The target was 7,8-dihydroneopterin aldolase, a folate biosynthesis enzyme, from the Bacteroidota/Chlorobiota group.

Target sequence, possibly one domain of the protein: MDKLTLKGLRFHAPHGYYEEERIEGNDFEVDLVFYADLSEAGRSDDLSQTIDYQKAETAVKNIMEGTSVKLIETLTLRIGEQVFETFPNLQKLEVSVRKMEPPIETKAEYSEVQMTWTR

The binder was a 126-residue nanobody, starting as: QVQLQESGGGLVQAGGSLRLSCAASGGSVGLDTMAWFRQAPGKAREFAAGINWNGGSTDYEDSVKGRFTISRDNAKNTMYLQMNSLKPEDTAVYYCAASYAVGKDRLPDEDQYVYWGKGTQVTVSS

Folding the sequences together gives this model.
Amino acid sequence: MDKLTLKGLRFHAPHGYYEEERIEGNDFEVDLVFYADLSEAGRSDDLSQTIDYQKAETAVKNIMEGTSVKLIETLTLRIGEQVFETFPNLQKLEVSVRKMEPPIETKAEYSEVQMTWTR
Amino acid sequence: QVQLQESGGGLVQAGGSLRLSCAASGGSVGLDTMAWFRQAPGKAREFAAGINWNGGSTDYEDSVKGRFTISRDNAKNTMYLQMNSLKPEDTAVYYCAASYAVGKDRLPDEDQYVYWGKGTQVTVSS
């Protein structure tokens, strides 16, 4: 099964468990991986045959810049549910949300939640 | 998966009132944005009213301002549309729509709503 990836969508947004995080904001990255047969779009060079990932990017932006939440699990779940519904013919979607430099004692590049939707 | 169910439609005389309900079920934590769209016979579906859960913002199409009031009951996960002073031109199928979020100042933008109900008929006789 072919895949289309929109990788590393970047946001600064007021999501976090601690109030200080919600005031100052955190940096996030979002990946979307769409699993579908892409060969027909490639043969026809027809935009209507592929995944309009601008619609998906809009959904991600709206959620990431919308209501503040505490957990990246919540962001990941909302993004996946909304994006998967946006493309009703899509067989599988993976969504990753990374919180960059999470506020833990050990230095880490990010904490990441990845979730999968399948039809 | 999110499911939306409208109710409260029916036949009413001009000047009368109806209250529509949209019950939301399924999905993750609550939807941020919900709206009512309506489609009159032979016309495109159009925005009537919208509400943002956490921002408290509402928006109304101009021809319904002052007559329609949108509200939410978070405990029941239900949105309402109180329609007063109804006119024959309000005759339409009314659809509940929802998304986890829509863009700022984009409550009327139909393309940003991904969950839709089946619709409920409102008929206003003269």
């Amino acid at each position: 099964m072919d895949k289309l990836t929109l990788k590393g969508l970047r946001f600064h947004a007021p999501h976090g468990y601690y109030e200080e995080e919600r005031i100052e904001g955190n940096d996030f990255e979002v990946d979307l991986v769409f699993y579908a047969d892409l060969s027909e779009a490639g043969r026809s060079d027809d935009l209507s045959q592929t995944i309009d990932y601008q619609k998906a990017e809009t959904a991600v932006k709206n959620i990431m810049e919308g209501t503040s939440v505490k957990l990246i699990e919540t962001l990941t779940l909302r993004i996946g549910e909304q994006v998967f519904e946006t493309f009703p013919n899509l067989q599988k979607l993976e969504v990753s949300v990374r919180k960059m430099e999470p506020p833990i004692e050990t230095k880490a590049e990010y904490s990441e939640v990845q979730m999968t939707w399948t039809r | 998966q999110v499911q939306l169910q409208e109710s409260g439609g029916g036949l009413v005389q001009a000047g009368g009132s109806l209250r529509l309900s949209c019950a939301a079920s399924g999905g993750s934590v609550g939807l941020d944005t919900m709206a009512w769209f309506r489609q009159a016979p032979g016309k495109a579906r159009e925005f009537a009213a919208g509400i943002n859960w956490n921002g408290g913002s509402t928006d109304y199409e101009d021809s319904v301002k002052g007559r329609f009031t949108i509200s939410r009951d978070n405990a029941k996960n239900t949105m309402y549309l109180q329609m007063n002073s109804l006119k024959p031109e309000d005759t339409a199928v009314y659809y509940c729509a929802a998304s986890y979020a829509v863009g700022k100042d984009r409550l009327p933008d139909e393309d940003q709503y991904v969950y839709w109900g089946k619709g409920t008929q409102v008929t206003v006789s003269s």

Numbering ran sequentially along each chain, without an antibody scheme. The site comprised two helical stretches of the target, Ala59 to Glu65 and Thr74 to Thr86, and the loop residues Gly66 and Thr67 between them. Every structure and binding outcome here was predicted from a modelled interface, and none was measured.

At the start, Tyr100 in the binder's third antigen-binding loop (CDR3) lay against target Ile63, Arg78, Glu81 and Gln82, while CDR1 reached target Thr67, Leu77, Arg78 and Glu81. Each round applied replacements to the incumbent, the best design so far.

## Round 1

Asp32Glu/Ser99Ala/Gly103Tyr versus the incumbent: the variant was predicted to bind far more weakly. Binder Asp32 had hydrogen-bonded to target Thr67, Ser99 had grazed target Gln82, and the Gly103 backbone had bonded to target Asn62. The variant could not be placed reliably. A bulky ring in place of glycine may have disturbed CDR3, but the three effects could not be separated.

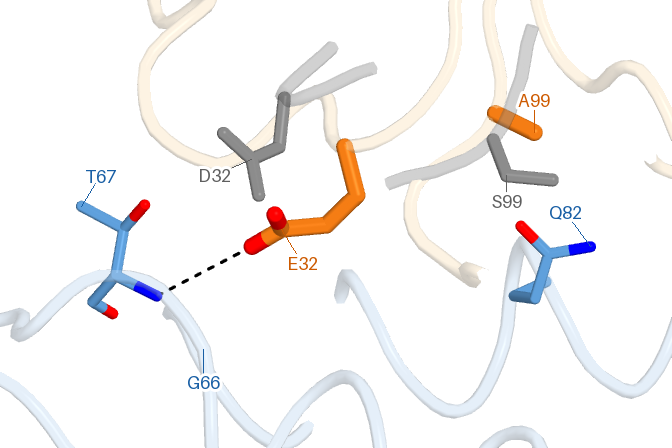
Asp32Glu and Ser99Ala near target Gly66, Thr67 and Gln82, with old side chains gray, new ones orange and target residues blue. Dashes in these pictures mark polar contacts in a single prediction; the text counts only contacts that most of the models share.

## Round 2

The Tyr100Gln/Gly103Asn variant, set against the incumbent, was a far weaker predicted binder. Besides packing across both helices, binder Tyr100 had hydrogen-bonded to target Glu81 and, through its backbone, to target Gln82. Glutamine retains hydrogen-bonding ability but lacks the broad aromatic face. That loss, or the change at Gly103, could explain why no dependable pose emerged.

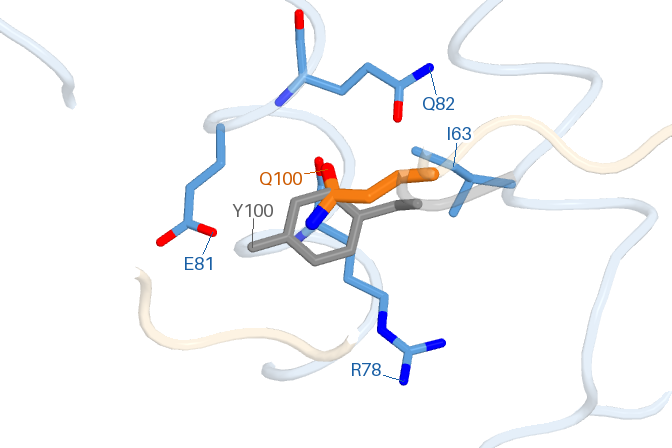
Tyr100Gln overlaid on the incumbent's pose, with target Ile63, Arg78, Glu81 and Gln82.

## Round 3

Predicted affinity after Gly27Pro/Gly103Ser stood far below that of the incumbent. Binder Gly27 had only brushed target Glu81, whereas Gly103 had held the backbone bond to target Asn62. Both replacements restrict backbone freedom, and the variant's position was uncertain. Three different side chains at 103 had now accompanied large losses, suggesting that the loop needed glycine there, though none was tried alone.

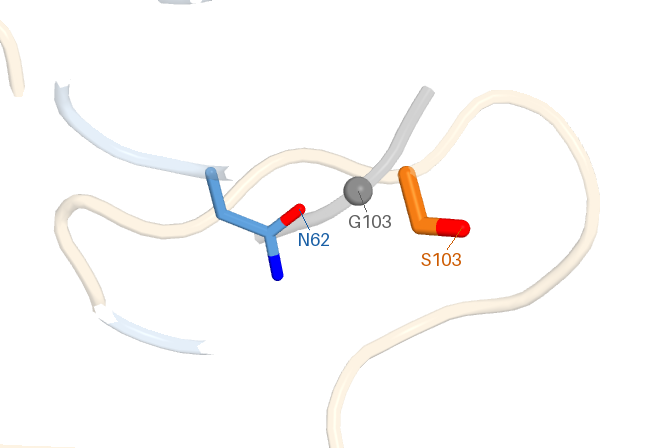
Gly103Ser beside target Asn62.

## Round 4

The Thr33Ser/Tyr115Phe variant's predicted affinity increased, and it became the incumbent. Binder Tyr115 had hydrogen-bonded to the backbone of target Glu81 and rested on target Glu85. Phe115, lacking the hydroxyl, packed against both. Binder position 33 had no steady contact before or after, and hydrogen bonds were lost from Ser28 to target Glu81 and from Gln112 to target Asn62. A plain ring may have suited the glutamates' aliphatic stems better, although an indirect effect of Ser33 remained possible.

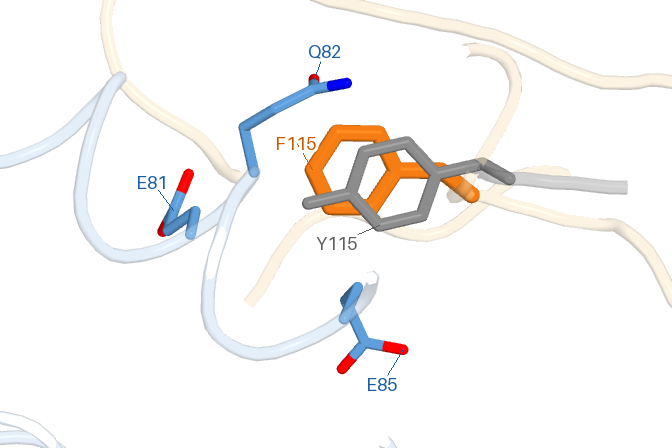
Tyr115Phe with target Glu81, Gln82 and Glu85.

## Round 5

Ser28Gln/Leu31Phe/Asp32Glu was likely an improvement in modelled binding, and all three replacements were carried forward. In the incumbent, binder Ser28 had touched target Leu77 and hydrogen-bonded to target Arg78. The longer Gln28 kept that bond, lay along target Thr74, Leu77 and Arg78, and bonded through its backbone to target Glu81.

Binder Glu32 gave up Asp32's salt bridge to target Arg78 but packed against target Gly66 and Thr67, adding a bond to the Thr67 backbone alongside the existing hydrogen bond. Binder position 31 stayed without steady contact, while Trp53 gained packing on target Thr67 and Val102 gained packing and a backbone-to-backbone bond with target Asn62. Longer polar side chains plausibly seated CDR1 more fully.

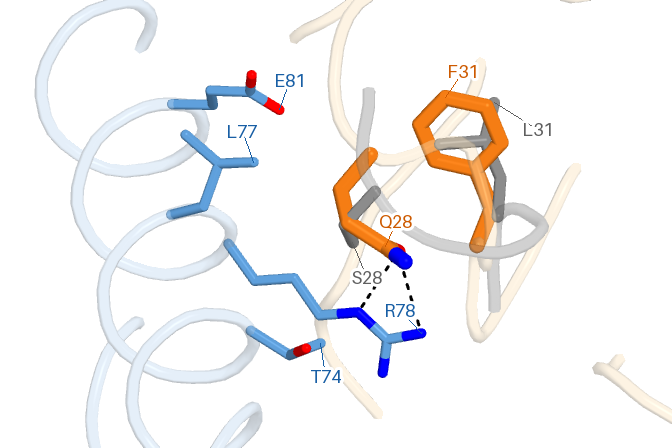
Ser28Gln and Leu31Phe with target Thr74, Leu77, Arg78 and Glu81.

## Round 6

So, Gly30Ala/Tyr100Ser versus the new incumbent: the variant was computed to bind much more weakly. The backbone of binder Gly30 had hydrogen-bonded to target Arg78, and Tyr100 had covered target Ile63, Arg78 and Glu81. No trustworthy pose was found. Serine was probably too small to fill the space the ring left.

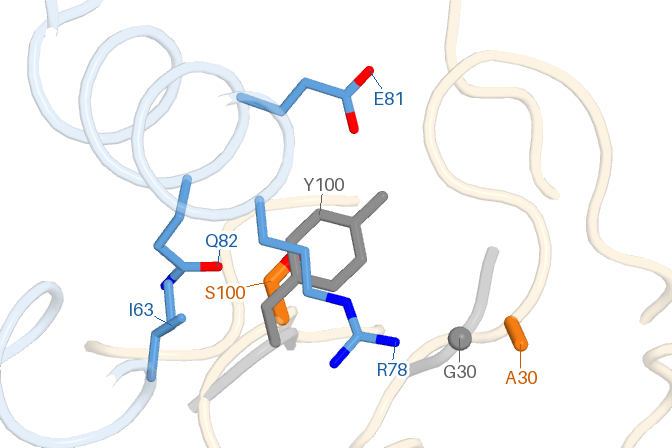
Tyr100Ser and Gly30Ala with target Ile63, Arg78, Glu81 and Gln82.

## Round 7

The Gly30Glu/Ala101Leu/Phe115Asn variant, set against the incumbent, was a much weaker predicted binder. Binder Leu101 reached target Ala59, Asn62, Ile63 and Gln82, where alanine had met only Asn62. However, Glu30 lost the backbone bond to target Arg78, and Asn115 lost the ring's packing on target Glu81 and Glu85. Binder Glu32 and Trp53 also lost some packing on the target loop. Any benefit from leucine's wider reach was apparently outweighed.

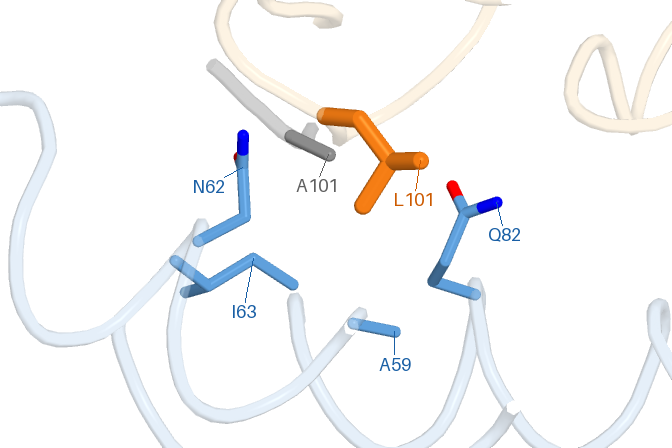
Ala101Leu among target Ala59, Asn62, Ile63 and Gln82.

## Round 8

Computed affinity after Tyr100Gln/Phe115Gly stood far below the incumbent's. The binder's two rings had together covered target Ile63, Arg78, Glu81 and Glu85. The variant had no reliable placement, consistent with aromatic packing anchoring CDR3 on the helices.

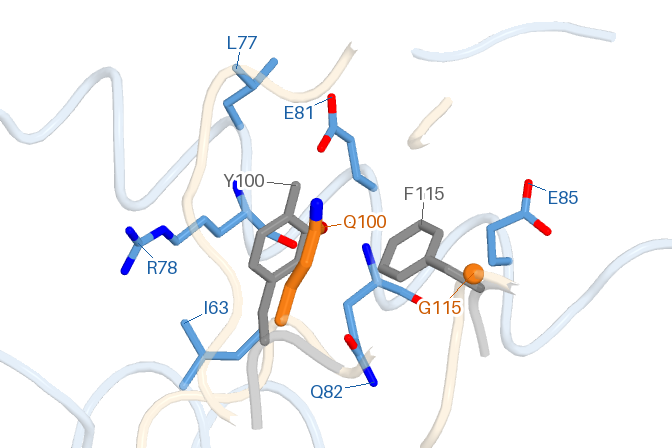
Tyr100Gln and Phe115Gly overlaid on the incumbent's pose, with target Ile63, Arg78, Glu81, Gln82 and Glu85.

## Round 9

The Glu32Arg/Val114Met variant's predicted affinity decreased sharply. Binder Glu32 had engaged target Gly66 and Thr67, and Val114 had sat against target Gln82 and Glu85. Arginine reversed the charge and exchanged a hydrogen-bond acceptor for a donor, while methionine lengthened a compact side chain. Either could have been responsible, since the new contacts were unresolved.

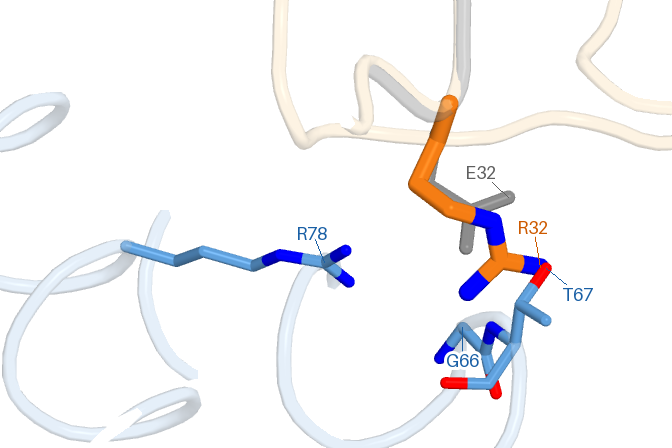
Glu32Arg overlaid on the incumbent's pose, with target Gly66, Thr67 and Arg78.

## Round 10

Gln28Ser/Phe115Tyr was likely a setback for predicted binding. Both replacements restored starting residues. Binder Ser28 only grazed target Leu77 and Glu81, giving up glutamine's packing and hydrogen bonds. Tyr115 regained its bond to the backbone of target Glu81 but no longer packed on that residue. This supported keeping Gln28 and Phe115, without showing which mattered more.

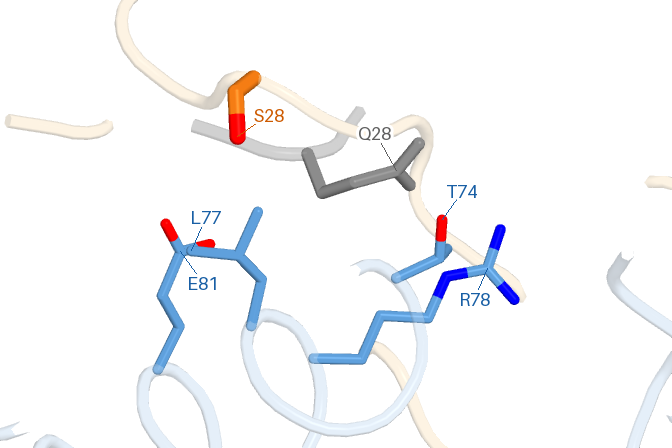
Gln28Ser with target Thr74, Leu77, Arg78 and Glu81.

## Round 11

Gln28Phe/Glu32Tyr/Val102His versus the incumbent: the variant was expected to bind far more weakly. Binder Gln28 and Glu32 had hydrogen-bonded to target Arg78 and Thr67 respectively, and Val102 had fitted against target Asn62, Glu65 and Gly66. Three rings may have crowded these places or broken the polar pairings, but there was no firm pose to check.

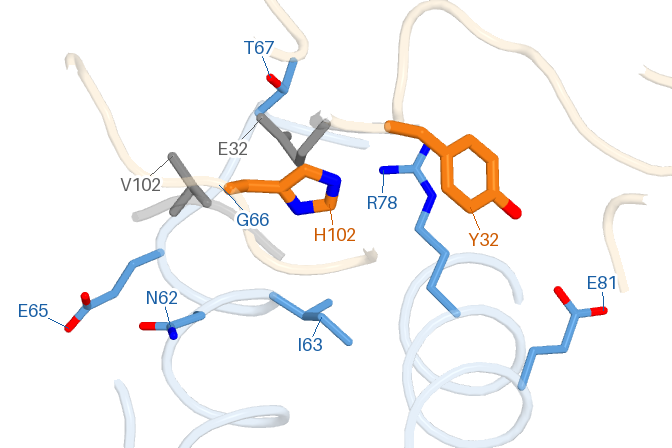
Val102His and Glu32Tyr overlaid on the incumbent's pose, with target residues including Asn62, Glu65, Gly66 and Thr67.

## Round 12

The Gly30Ala/Val102Ile variant, set against the incumbent, was a weaker binder in the model. Binder Ala30 lost the backbone bond to target Arg78. Ile102 kept its backbone pairing with target Asn62 but packed only on target Gly66, which binder Glu32 no longer packed against. Both positions seemed to have little room for an extra carbon. The milder loss than in round 6, which shared Gly30Ala, pointed toward Tyr100Ser as the larger problem there.

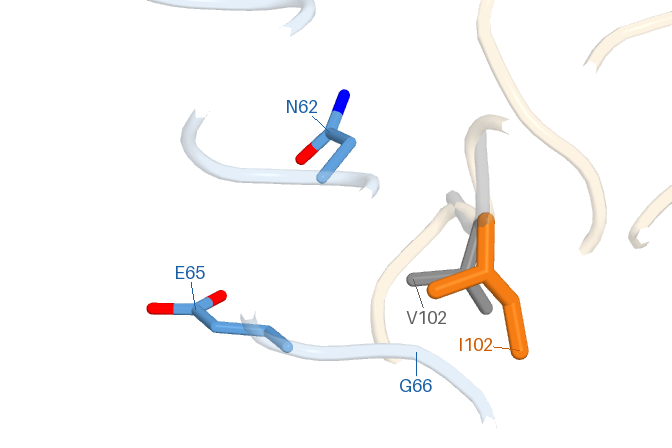
Val102Ile beside target Asn62, Glu65 and Gly66.

## Round 13

Predicted affinity after Gly30Asp/Tyr100Leu/Val102Thr stood far below that of the incumbent. The variant's contacts could not be established. Leucine could not reproduce binder Tyr100's side-chain bond to target Glu81, aspartate added bulk where Gly30 had met target Arg78, and threonine put a hydroxyl into Val102's nonpolar surface. Any of these might have contributed.

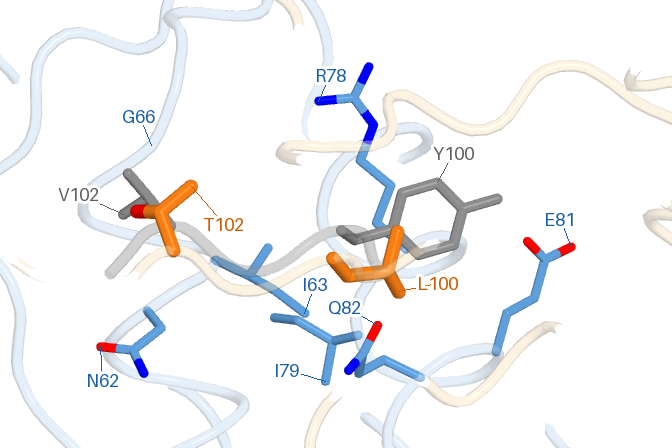
Tyr100Leu and Val102Thr overlaid on the incumbent's pose, with target Asn62, Ile63, Gly66, Arg78, Glu81 and Gln82.

## Round 14

The Val29Leu/Leu107Glu variant's computed affinity increased, making it the incumbent. Neither binder position had steady target contact immediately before or after. Elsewhere, binder Tyr100 gained packing on target Gln82, Val102 lost packing on target Gly66, and Gln112 lost a backbone bond to target Gln82. These contacts did not explain the gain, which may have come from a change in loop shape.

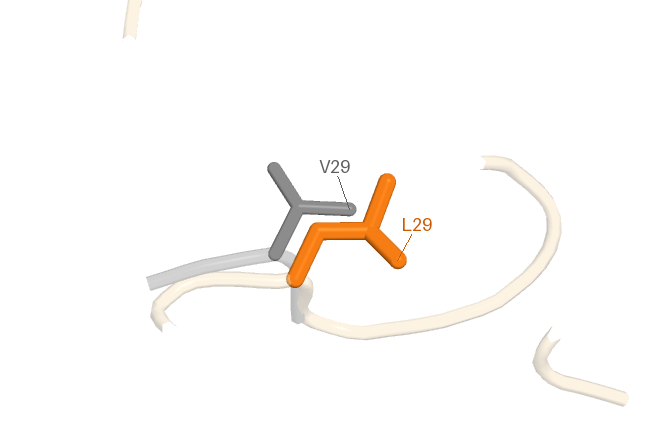
Val29Leu, with no target residue near enough to be drawn.

## Round 15

Gly30Arg/Ser99Thr was likely a setback in modelled affinity. Binder Arg30 kept the backbone bond to target Arg78 but brought a second positive charge close to it, while Thr99 preserved serine's hydrogen bond to target Gln82. Binder Gln28 and Tyr100 lost their bonds to target Glu81, though binder Val2 gained one, and Phe115 came off target Gln82. Repulsion or added bulk may have shifted the loops.

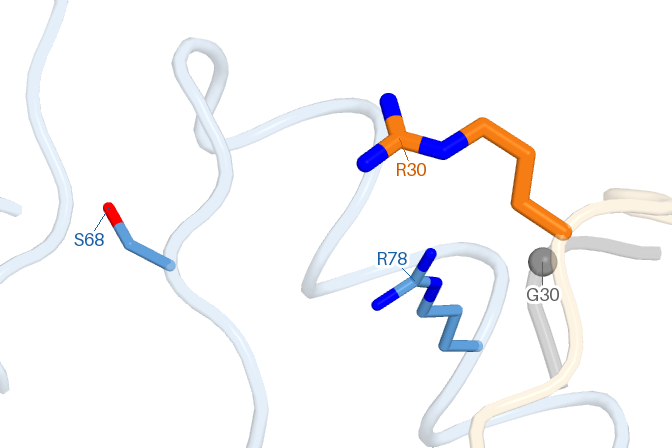
Gly30Arg near target Ser68 and Arg78.

## Round 16

So, Glu32His/Tyr100Gln versus the incumbent: the variant was predicted to bind far more weakly. The binder lost both the carboxylate that had bonded to target Thr67 and the ring that had spanned target Ile63, Arg78, Glu81 and Gln82. As with every earlier variant lacking Tyr100, no convincing pose emerged.

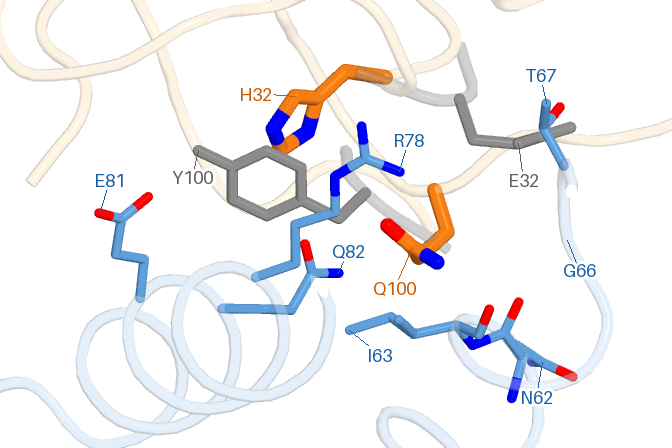
Tyr100Gln and Glu32His overlaid on the incumbent's pose, with target Ile63, Gly66, Thr67, Arg78, Glu81 and Gln82.

## Round 17

The Ser99Arg/Phe115Tyr variant, set against the incumbent, was a far weaker predicted binder. Binder Ser99 had hydrogen-bonded to target Gln82, and Phe115 had rested on target Glu81, Gln82 and Glu85. The variant could not be positioned with confidence. Because Tyr115 had allowed a defined pose in earlier designs, the long, charged Arg99 was the likelier cause.

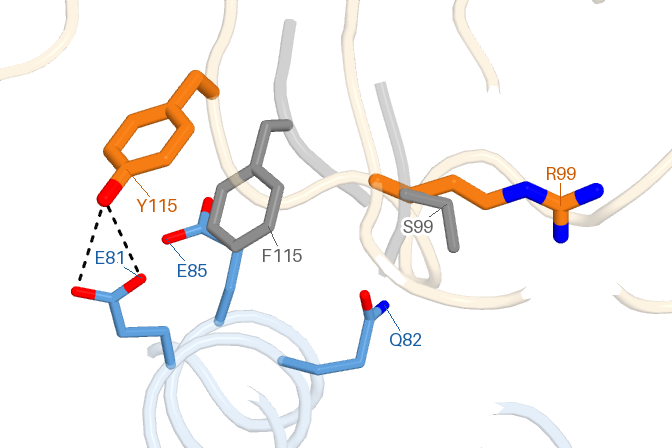
Phe115Tyr and Ser99Arg with target Glu81, Gln82 and Glu85.

## The final design

The best design overall came from round 14: QVQLQESGGGLVQAGGSLRLSCAASGGQLGFESMAWFRQAPGKAREFAAGINWNGGSTDYEDSVKGRFTISRDNAKNTMYLQMNSLKPEDTAVYYCAASYAVGKDREPDEDQYVFWGKGTQVTVSS

It carried Ser28Gln/Val29Leu/Leu31Phe/Asp32Glu/Thr33Ser/Leu107Glu/Tyr115Phe. Its predicted binding was far better than the starting design's, and its interface was modelled with confidence.

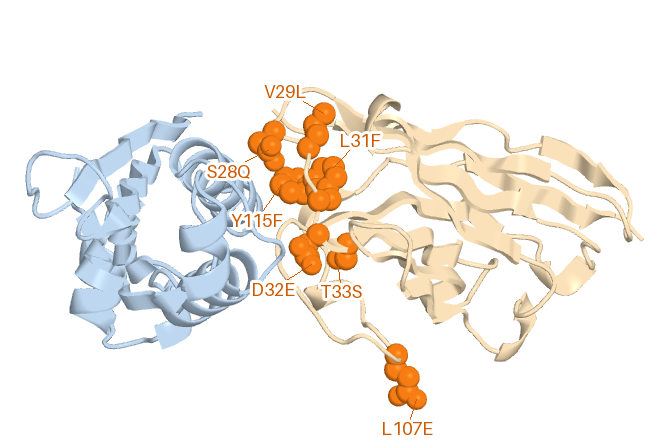
The whole final complex, with the target pale blue, the binder pale orange and side chains that differ from the start as orange spheres.

## What the target wanted

Every round combined replacements, so preferences at single positions remained inferences. The predictions favored two binder rings on the helices: Tyr100 across target Ile63, Arg78, Glu81 and Gln82, and Phe115 on target Glu81, Gln82 and Glu85. Around them they favored compact residues, with Ser99 bonding to target Gln82, Ala101 and Val102 against target Asn62, and Val114 against target Gln82, Glu85 and Thr86.

In CDR1 they favored long polar side chains, with Gln28 along target Thr74, Leu77 and Arg78, and Glu32 bonding to target Thr67, where Trp53 of CDR2 also packed. Binder Leu29, Phe31, Ser33 and Glu107 came with gains but had no steady contact of their own.

The predictions argued against replacing binder Tyr100, adding a side chain at Gly30 or Gly103, or removing the ring at 115. They also disfavored variants with aromatic or basic residues at 32, or larger side chains at 99 or 102.